The target is a type II toxin-antitoxin system toxin of the RelE/ParE family, from the Bacteroidota/Chlorobiota group.

Target sequence: MKHVGVDQYWQRHDRLSPAIRKLVEHNFSVIKEYPNHPLLRLKKIDGIWSMRIGSRHRALAIEDGDTIIWFWIGTYRQYLKFIH

Starting nanobody, numbered sequentially along its chain: QVQLVESGGGLVQAGGSLRLSCAASGRTLIYFDIGWFRQAPGKEREIVGAIRVVLGETYYADSVRGRVTISRDYAQNTVYLQMNSLKPEDTAVYYCAARKFSRTSTSWDESTFDYWGQGTQVTVSS

Here is the predicted structure of the unmutated complex.
Amino acid sequence: MKHVGVDQYWQRHDRLSPAIRKLVEHNFSVIKEYPNHPLLRLKKIDGIWSMRIGSRHRALAIEDGDTIIWFWIGTYRQYLKFIH
Amino acid sequence: QVQLVESGGGLVQAGGSLRLSCAASGRTLIYFDIGWFRQAPGKEREIVGAIRVVLGETYYADSVRGRVTISRDYAQNTVYLQMNSLKPEDTAVYYCAARKFSRTSTSWDESTFDYWGQGTQVTVSS
């Protein structure tokens, strides 16, 4: 599986604290080796993938063939408003 | 299943501007390409422009390039068509249409779009 982030994802990502950005980097290294790791809580709801980043953040993606397209990252509260 | 409803049509003087809305329900638009099409009386339906919602990539037909802009609002699950410098030849029924997003799509032909709104009339007077 190839992973890419769209411009909107990177703009949001780059505003995160350095600590959260390191967690993002770690989680992507884990998902590439262990995609079902329970701490990632990788879920697919209505075709949207959600990955947990630490206790307070989520990243969202969709599938397109062999590519996972990350389009959003933010806090859990922002995620709840986004999916509403 | 996604339902699409266009709004914002009406009568406008040549040189004016109009913003059309394509509001979606049933599913989030992030999964779709949205195309704007128009059909003038006695003419075939033609593309105006389109957006790959997840990517933000836009396409505009040559006949409207430089005069229209497509944008999106995730919170309202809506895509907009902003039309400026309107001409009498822009008079048509305008439709929004959706198809499932795919990176391998290579054309904007109307036959590739599965979900259609009912259309909104735009009339440009001289």

Every structure here is computed, and every binding outcome is a prediction drawn from those structures, with nothing measured.

## Mutant 1: F101G

F101G removes an aromatic side chain from the binder's CDR3. The starting design, our first incumbent, has no reliable pose, so F101 has no assignable contacts. The mutant is predicted to bind less tightly. Its placement is also uncertain, leaving the loss unexplained.

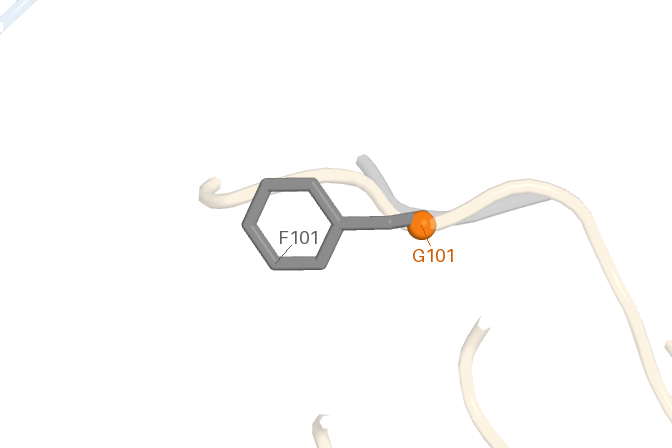
F101G with the old binder laid onto the new pose, old side chain gray and new orange; target residues, blue in close-ups, are too distant to draw here. Only one of the repeated predictions is pictured each time, with dashes for its possible hydrogen bonds; some don't hold up in repeat predictions, and the text doesn't count them.

## Mutant 2: S102N

Next door in CDR3, S102N trades a hydroxyl with no known partner for an amide. In the model, this makes a roughly equivalent binder. The pose stays unresolved, and serine is kept.

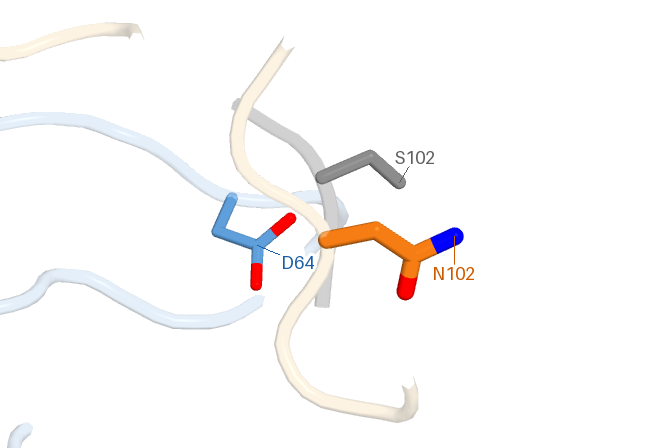
S102N, shown with target D64.

## Mutant 3: R103N

R103N shortens and neutralizes a CDR3 arginine whose contacts are likewise unknown. This mutant is expected to hold the target less tightly than the incumbent. Charge or reach could matter, but there is no dependable pose to check.

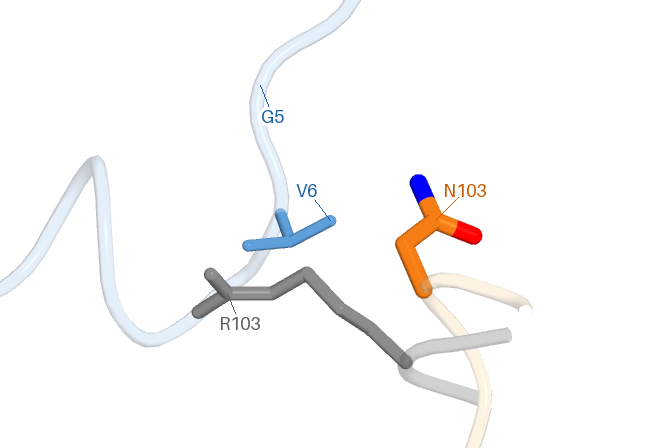
R103N with the old binder laid onto the new pose, shown with target G5 and V6.

## Mutant 4: R103V

R103V replaces the same arginine with a small hydrophobic residue. The computed verdict is a loss. The pose is still uncertain, but with both a polar and a nonpolar replacement falling short, arginine probably offers something particular.

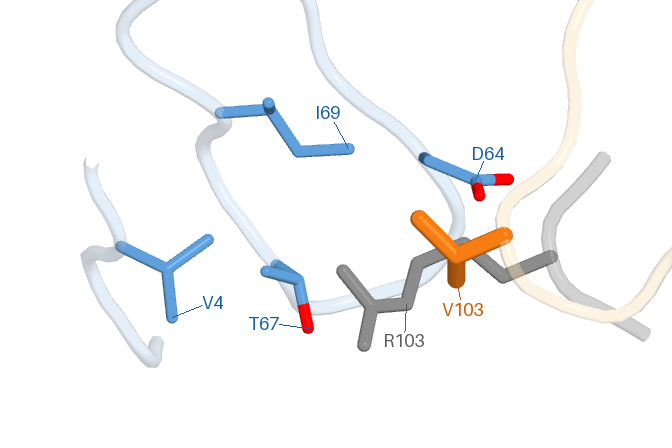
R103V, shown with target V4, D64, T67 and I69.

## Mutant 5: Y31L

In CDR1, Y31L swaps a tyrosine with no established contacts for leucine. We'd expect binding to be stronger than the incumbent's. A credible pose now appears, with the binder's L31 brushing target D46, G47 and I62. A smaller, nonpolar side chain may let the loop settle against this surface. Y31L joins the incumbent.

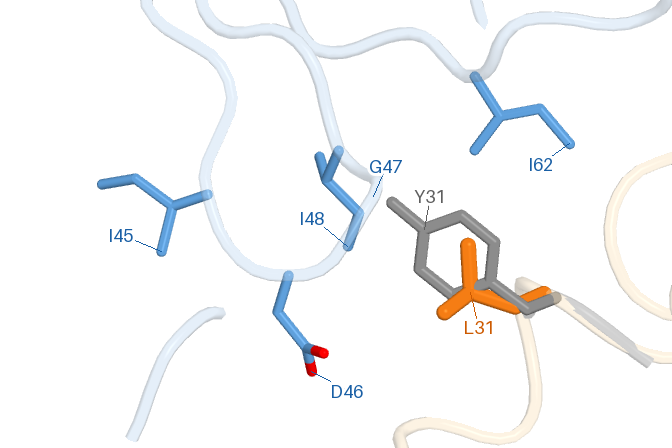
Y31L, shown with target I45, D46, G47, I48 and I62.

## Mutant 6: T28G and I30L

Both substitutions are in CDR1, where the binder's T28 rests on target I48 and its I30 on target I48 and F71. The modelled complex is much weaker than the incumbent's. The mutant has no trustworthy pose. Glycine may loosen the loop, or leucine's different branching may fit badly, and the two effects cannot be separated.

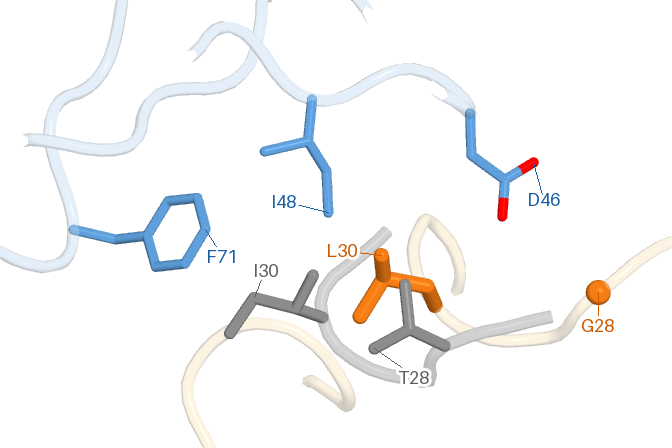
I30L and T28G, shown with target D46, I48 and F71.

## Mutant 7: T28N

T28N alone changes the threonine lying against target I48. It makes the nanobody a better predicted binder. The new asparagine keeps that contact and also reaches target F82. No hydrogen bond to the target appears, so the benefit may come from shape or loop conformation. T28N is carried forward.

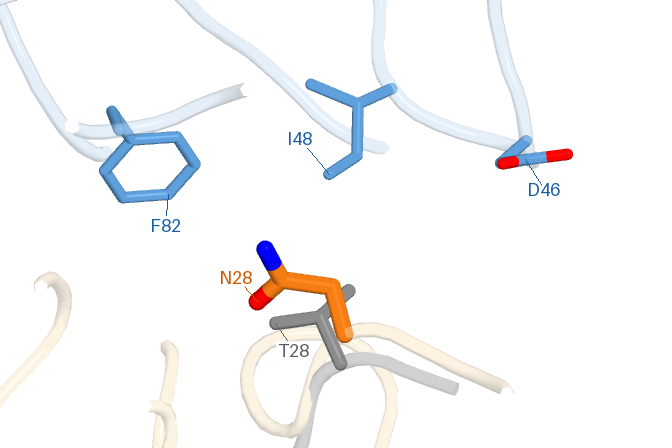
T28N, shown with target D46, I48 and F82.

## Mutant 8: N28T and G56D

N28T reverts the residue touching target I48 and F82, while G56D adds a charge at a CDR2 position with no steady contact. This mutant is predicted to bind less tightly.

The binder's T28 touches only target I48, and its D56 grazes target Q8. Elsewhere, binder Y74 loses a hydrogen bond to target Q8, and binder R103 loses a salt bridge with target D64. The reversion is a plausible culprit given the previous mutant, though aspartate may contribute.

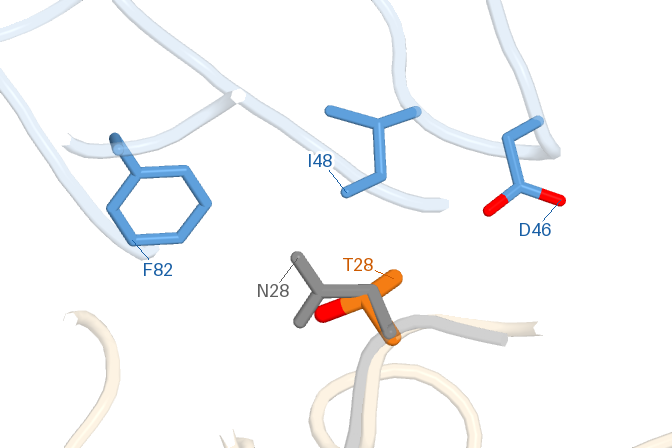
N28T, shown with target D46, I48 and F82.

## Mutant 9: L55F

L55F enlarges a CDR2 leucine that only just meets target V6. The prediction comes back as a loss. Yet the phenylalanine packs against target V6 and I69, so the contacts don't explain the result. Touching more of the target need not improve a design.

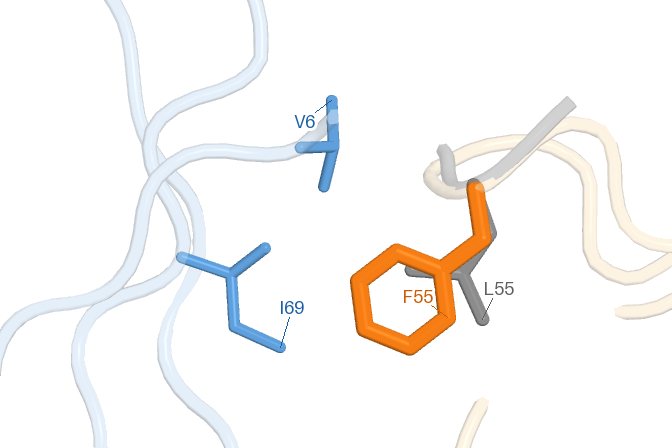
L55F, shown with target V6 and I69.

## Mutant 10: F101L and R103P

These substitutions alter two CDR3 residues. The binder's F101 lies against target D64 and I69. Its R103 packs against target D64, T67 and I69, forms a salt bridge and a backbone hydrogen bond with D64, and hydrogen-bonds to T67.

We'd expect far weaker binding from this pair. No reliable pose survives. Proline has neither a positive charge nor a backbone NH, so it probably dismantles that polar network, although losing the aromatic ring may also hurt.

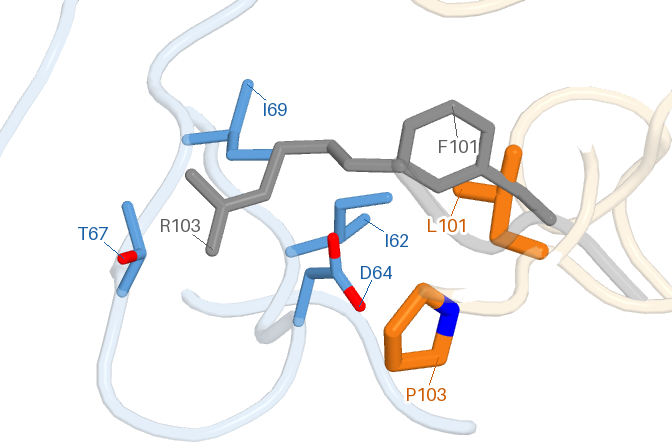
R103P and F101L with the variant laid onto the earlier design's pose, shown with target I62, D64, T67 and I69.

## Mutant 11: I30V

I30V trims one carbon from the CDR1 residue seated on target I48 and F71. The resulting complex is predicted to be tighter than the incumbent's. Valine keeps both partners, so the contacts alone don't account for the gain. Space may be limited here, suiting a smaller side chain that is still branched and hydrophobic. I30V stays.

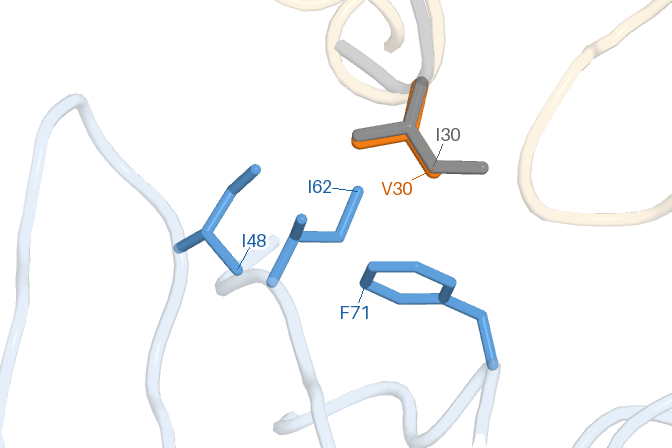
I30V, shown with target I48, I62 and F71.

## Mutant 12: V30F and F101W

Both substitutions add bulk. The binder's V30 sits on target I48 and F71, and its F101 now touches target I62, D64 and I69. Together they make a far poorer binder in the model. The pose becomes unreliable. Crowding is a reasonable guess, but either ring could be responsible.

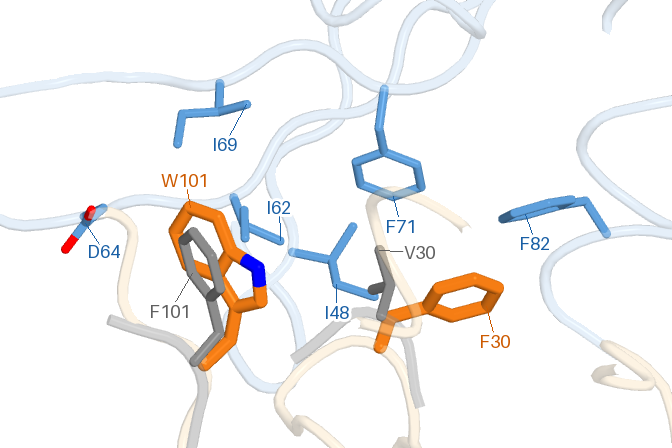
V30F and F101W, shown with target I48, I62, D64, I69, F71 and F82.

## Mutant 13: L29I and S105V

L29I in CDR1 and S105V in CDR3 change residues that make no lasting contact with the target. The mutant is expected to bind more tightly than the incumbent. Neither new side chain gains a steady partner. Both branch close to the backbone and might stabilize their loops, but neither can be credited alone. Both are kept.

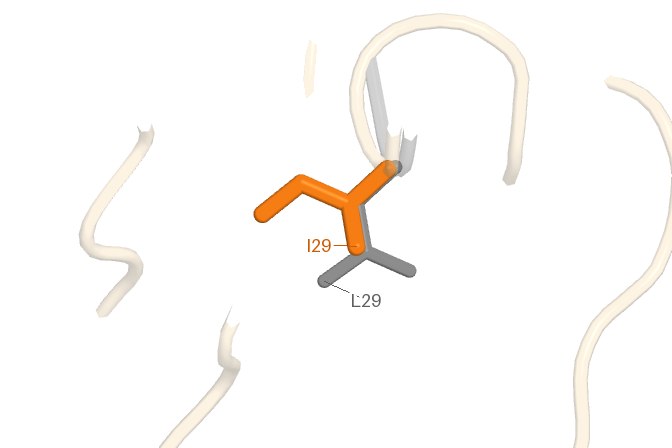
L29I, with no target residue close enough to draw.

## Mutant 14: G56D and S107T

G56D returns in CDR2, paired with S107T in CDR3, and neither old residue consistently touches the target. The computed verdict is neutral. The new residues also stay clear of it, which probably explains the tolerance and points further toward N28T as the cost in mutant 8. The incumbent is unchanged.

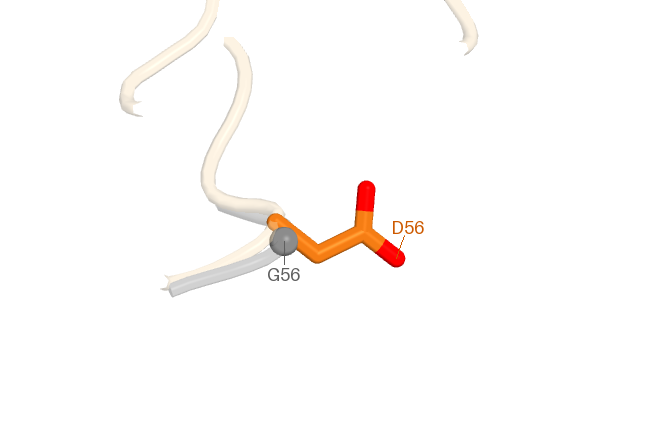
G56D, with no target residue close enough to draw.

## Mutant 15: V30I

V30I puts a carbon back on the CDR1 residue touching target I48 and F71. We'd expect binding to be weaker than the incumbent's.

Isoleucine keeps both contacts, and binder V54 (through its backbone) and Y74 gain hydrogen bonds to target Q8. However, Y74 no longer packs on target F71. The extra bulk may shift the binder off this hydrophobic patch, at a cost the new bonds don't repay.

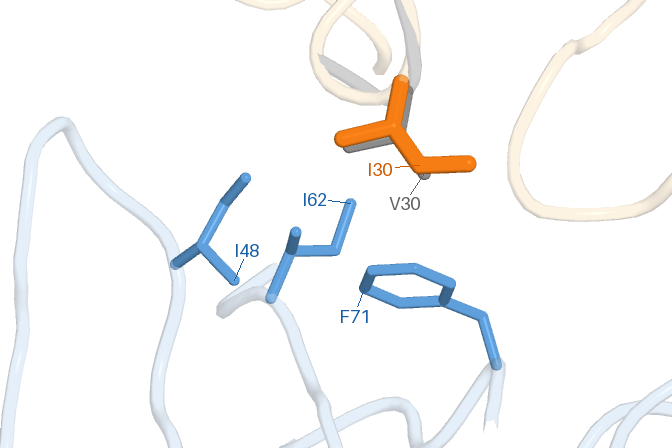
V30I, shown with target I48, I62 and F71.

## Mutant 16: F101I

F101I replaces the CDR3 ring that rests on target D64 and I69. The modelled complex is much weaker. Isoleucine touches target I62 and D64 but misses I69, and binder R103 loses its hydrogen bond to target T67. Phenylalanine's flat ring probably both covers I69 and helps position the nearby arginine.

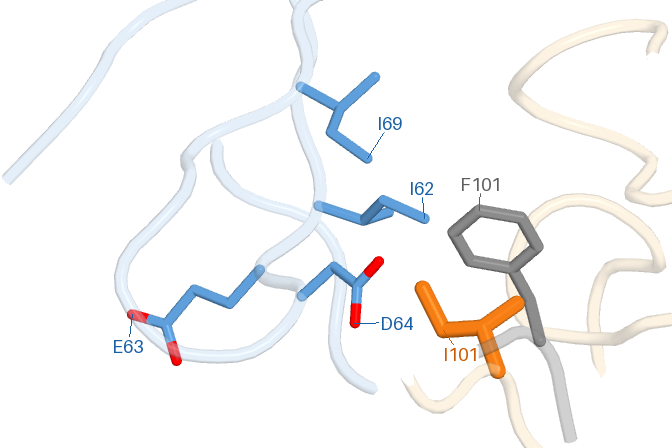
F101I, shown with target I62, E63, D64 and I69.

## Mutant 17: N28T and V30I

This pair restores two starting CDR1 residues. In the incumbent, N28 touches target I48 but no longer F82, and V30 touches target I48 and F71. The reversions make a far poorer predicted binder.

Both positions keep their partners, while binder Y74 again loses target F71. The drop exceeds that of V30I alone, suggesting that asparagine matters even without the F82 contact, perhaps by shaping the loop.

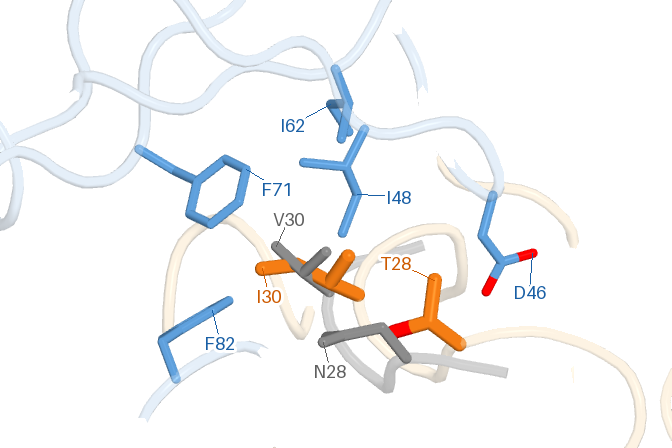
V30I and N28T, shown with target D46, I48, I62, F71 and F82.

## Mutant 18: N28K and V30W

N28K and V30W enlarge the same two CDR1 residues, which both lie on target I48, with V30 also on target F71. The mutant is predicted to bind much less tightly.

Lysine leaves target I48 and hydrogen-bonds to the backbone of target F82, while tryptophan packs on target I48, F71 and F82. Binder R103 shifts its packing from target T67 to I69. The larger residues may displace the binder despite their new contacts, though neither is tested alone.

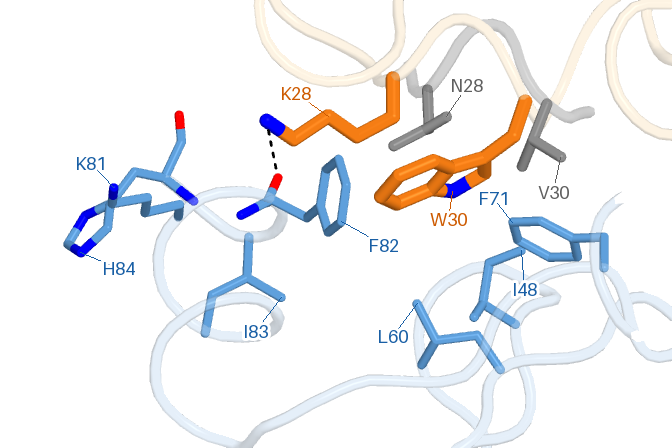
V30W and N28K, shown with target I48, L60, F71, K81, F82, I83 and H84.

## What the target wants

The best design is mutant 13, carrying T28N, L29I, I30V, Y31L and S105V. It is predicted to bind far better than the start, with a moderately confident interface.

Final sequence: QVQLVESGGGLVQAGGSLRLSCAASGRNIVLFDIGWFRQAPGKEREIVGAIRVVLGETYYADSVRGRVTISRDYAQNTVYLQMNSLKPEDTAVYYCAARKFSRTVTSWDESTFDYWGQGTQVTVSS

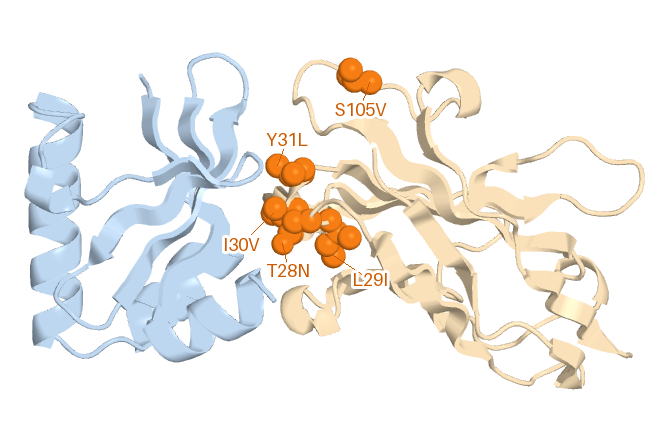
The whole final complex, target pale blue and binder pale orange, with side chains that differ from the start as orange spheres.

The predictions favor compact CDR1 side chains against a largely hydrophobic target surface. That means asparagine at binder position 28 on target I48, valine at 30 on target I48 and F71, and leucine at 31 on target G47 and I62. The binder's V54 adds packing on target I62 and F71. Its framework takes part too, with Y74 on target F71 and F82, and R72 hydrogen-bonded to target Q8, though none of these three binder positions is varied.

In CDR3, the models favor phenylalanine at 101, against target D64 and I69, and arginine at 103, pairing with target D64 and hydrogen-bonding to target T67. Every mutant that replaces either fares worse. The binder's I29 and V105 help as a pair, apparently indirectly.

The predictions argue against threonine at binder position 28, anything larger than valine at 30, and phenylalanine at 55. On this target they favor a close fit over extra bulk, even when the bigger side chain makes new contacts.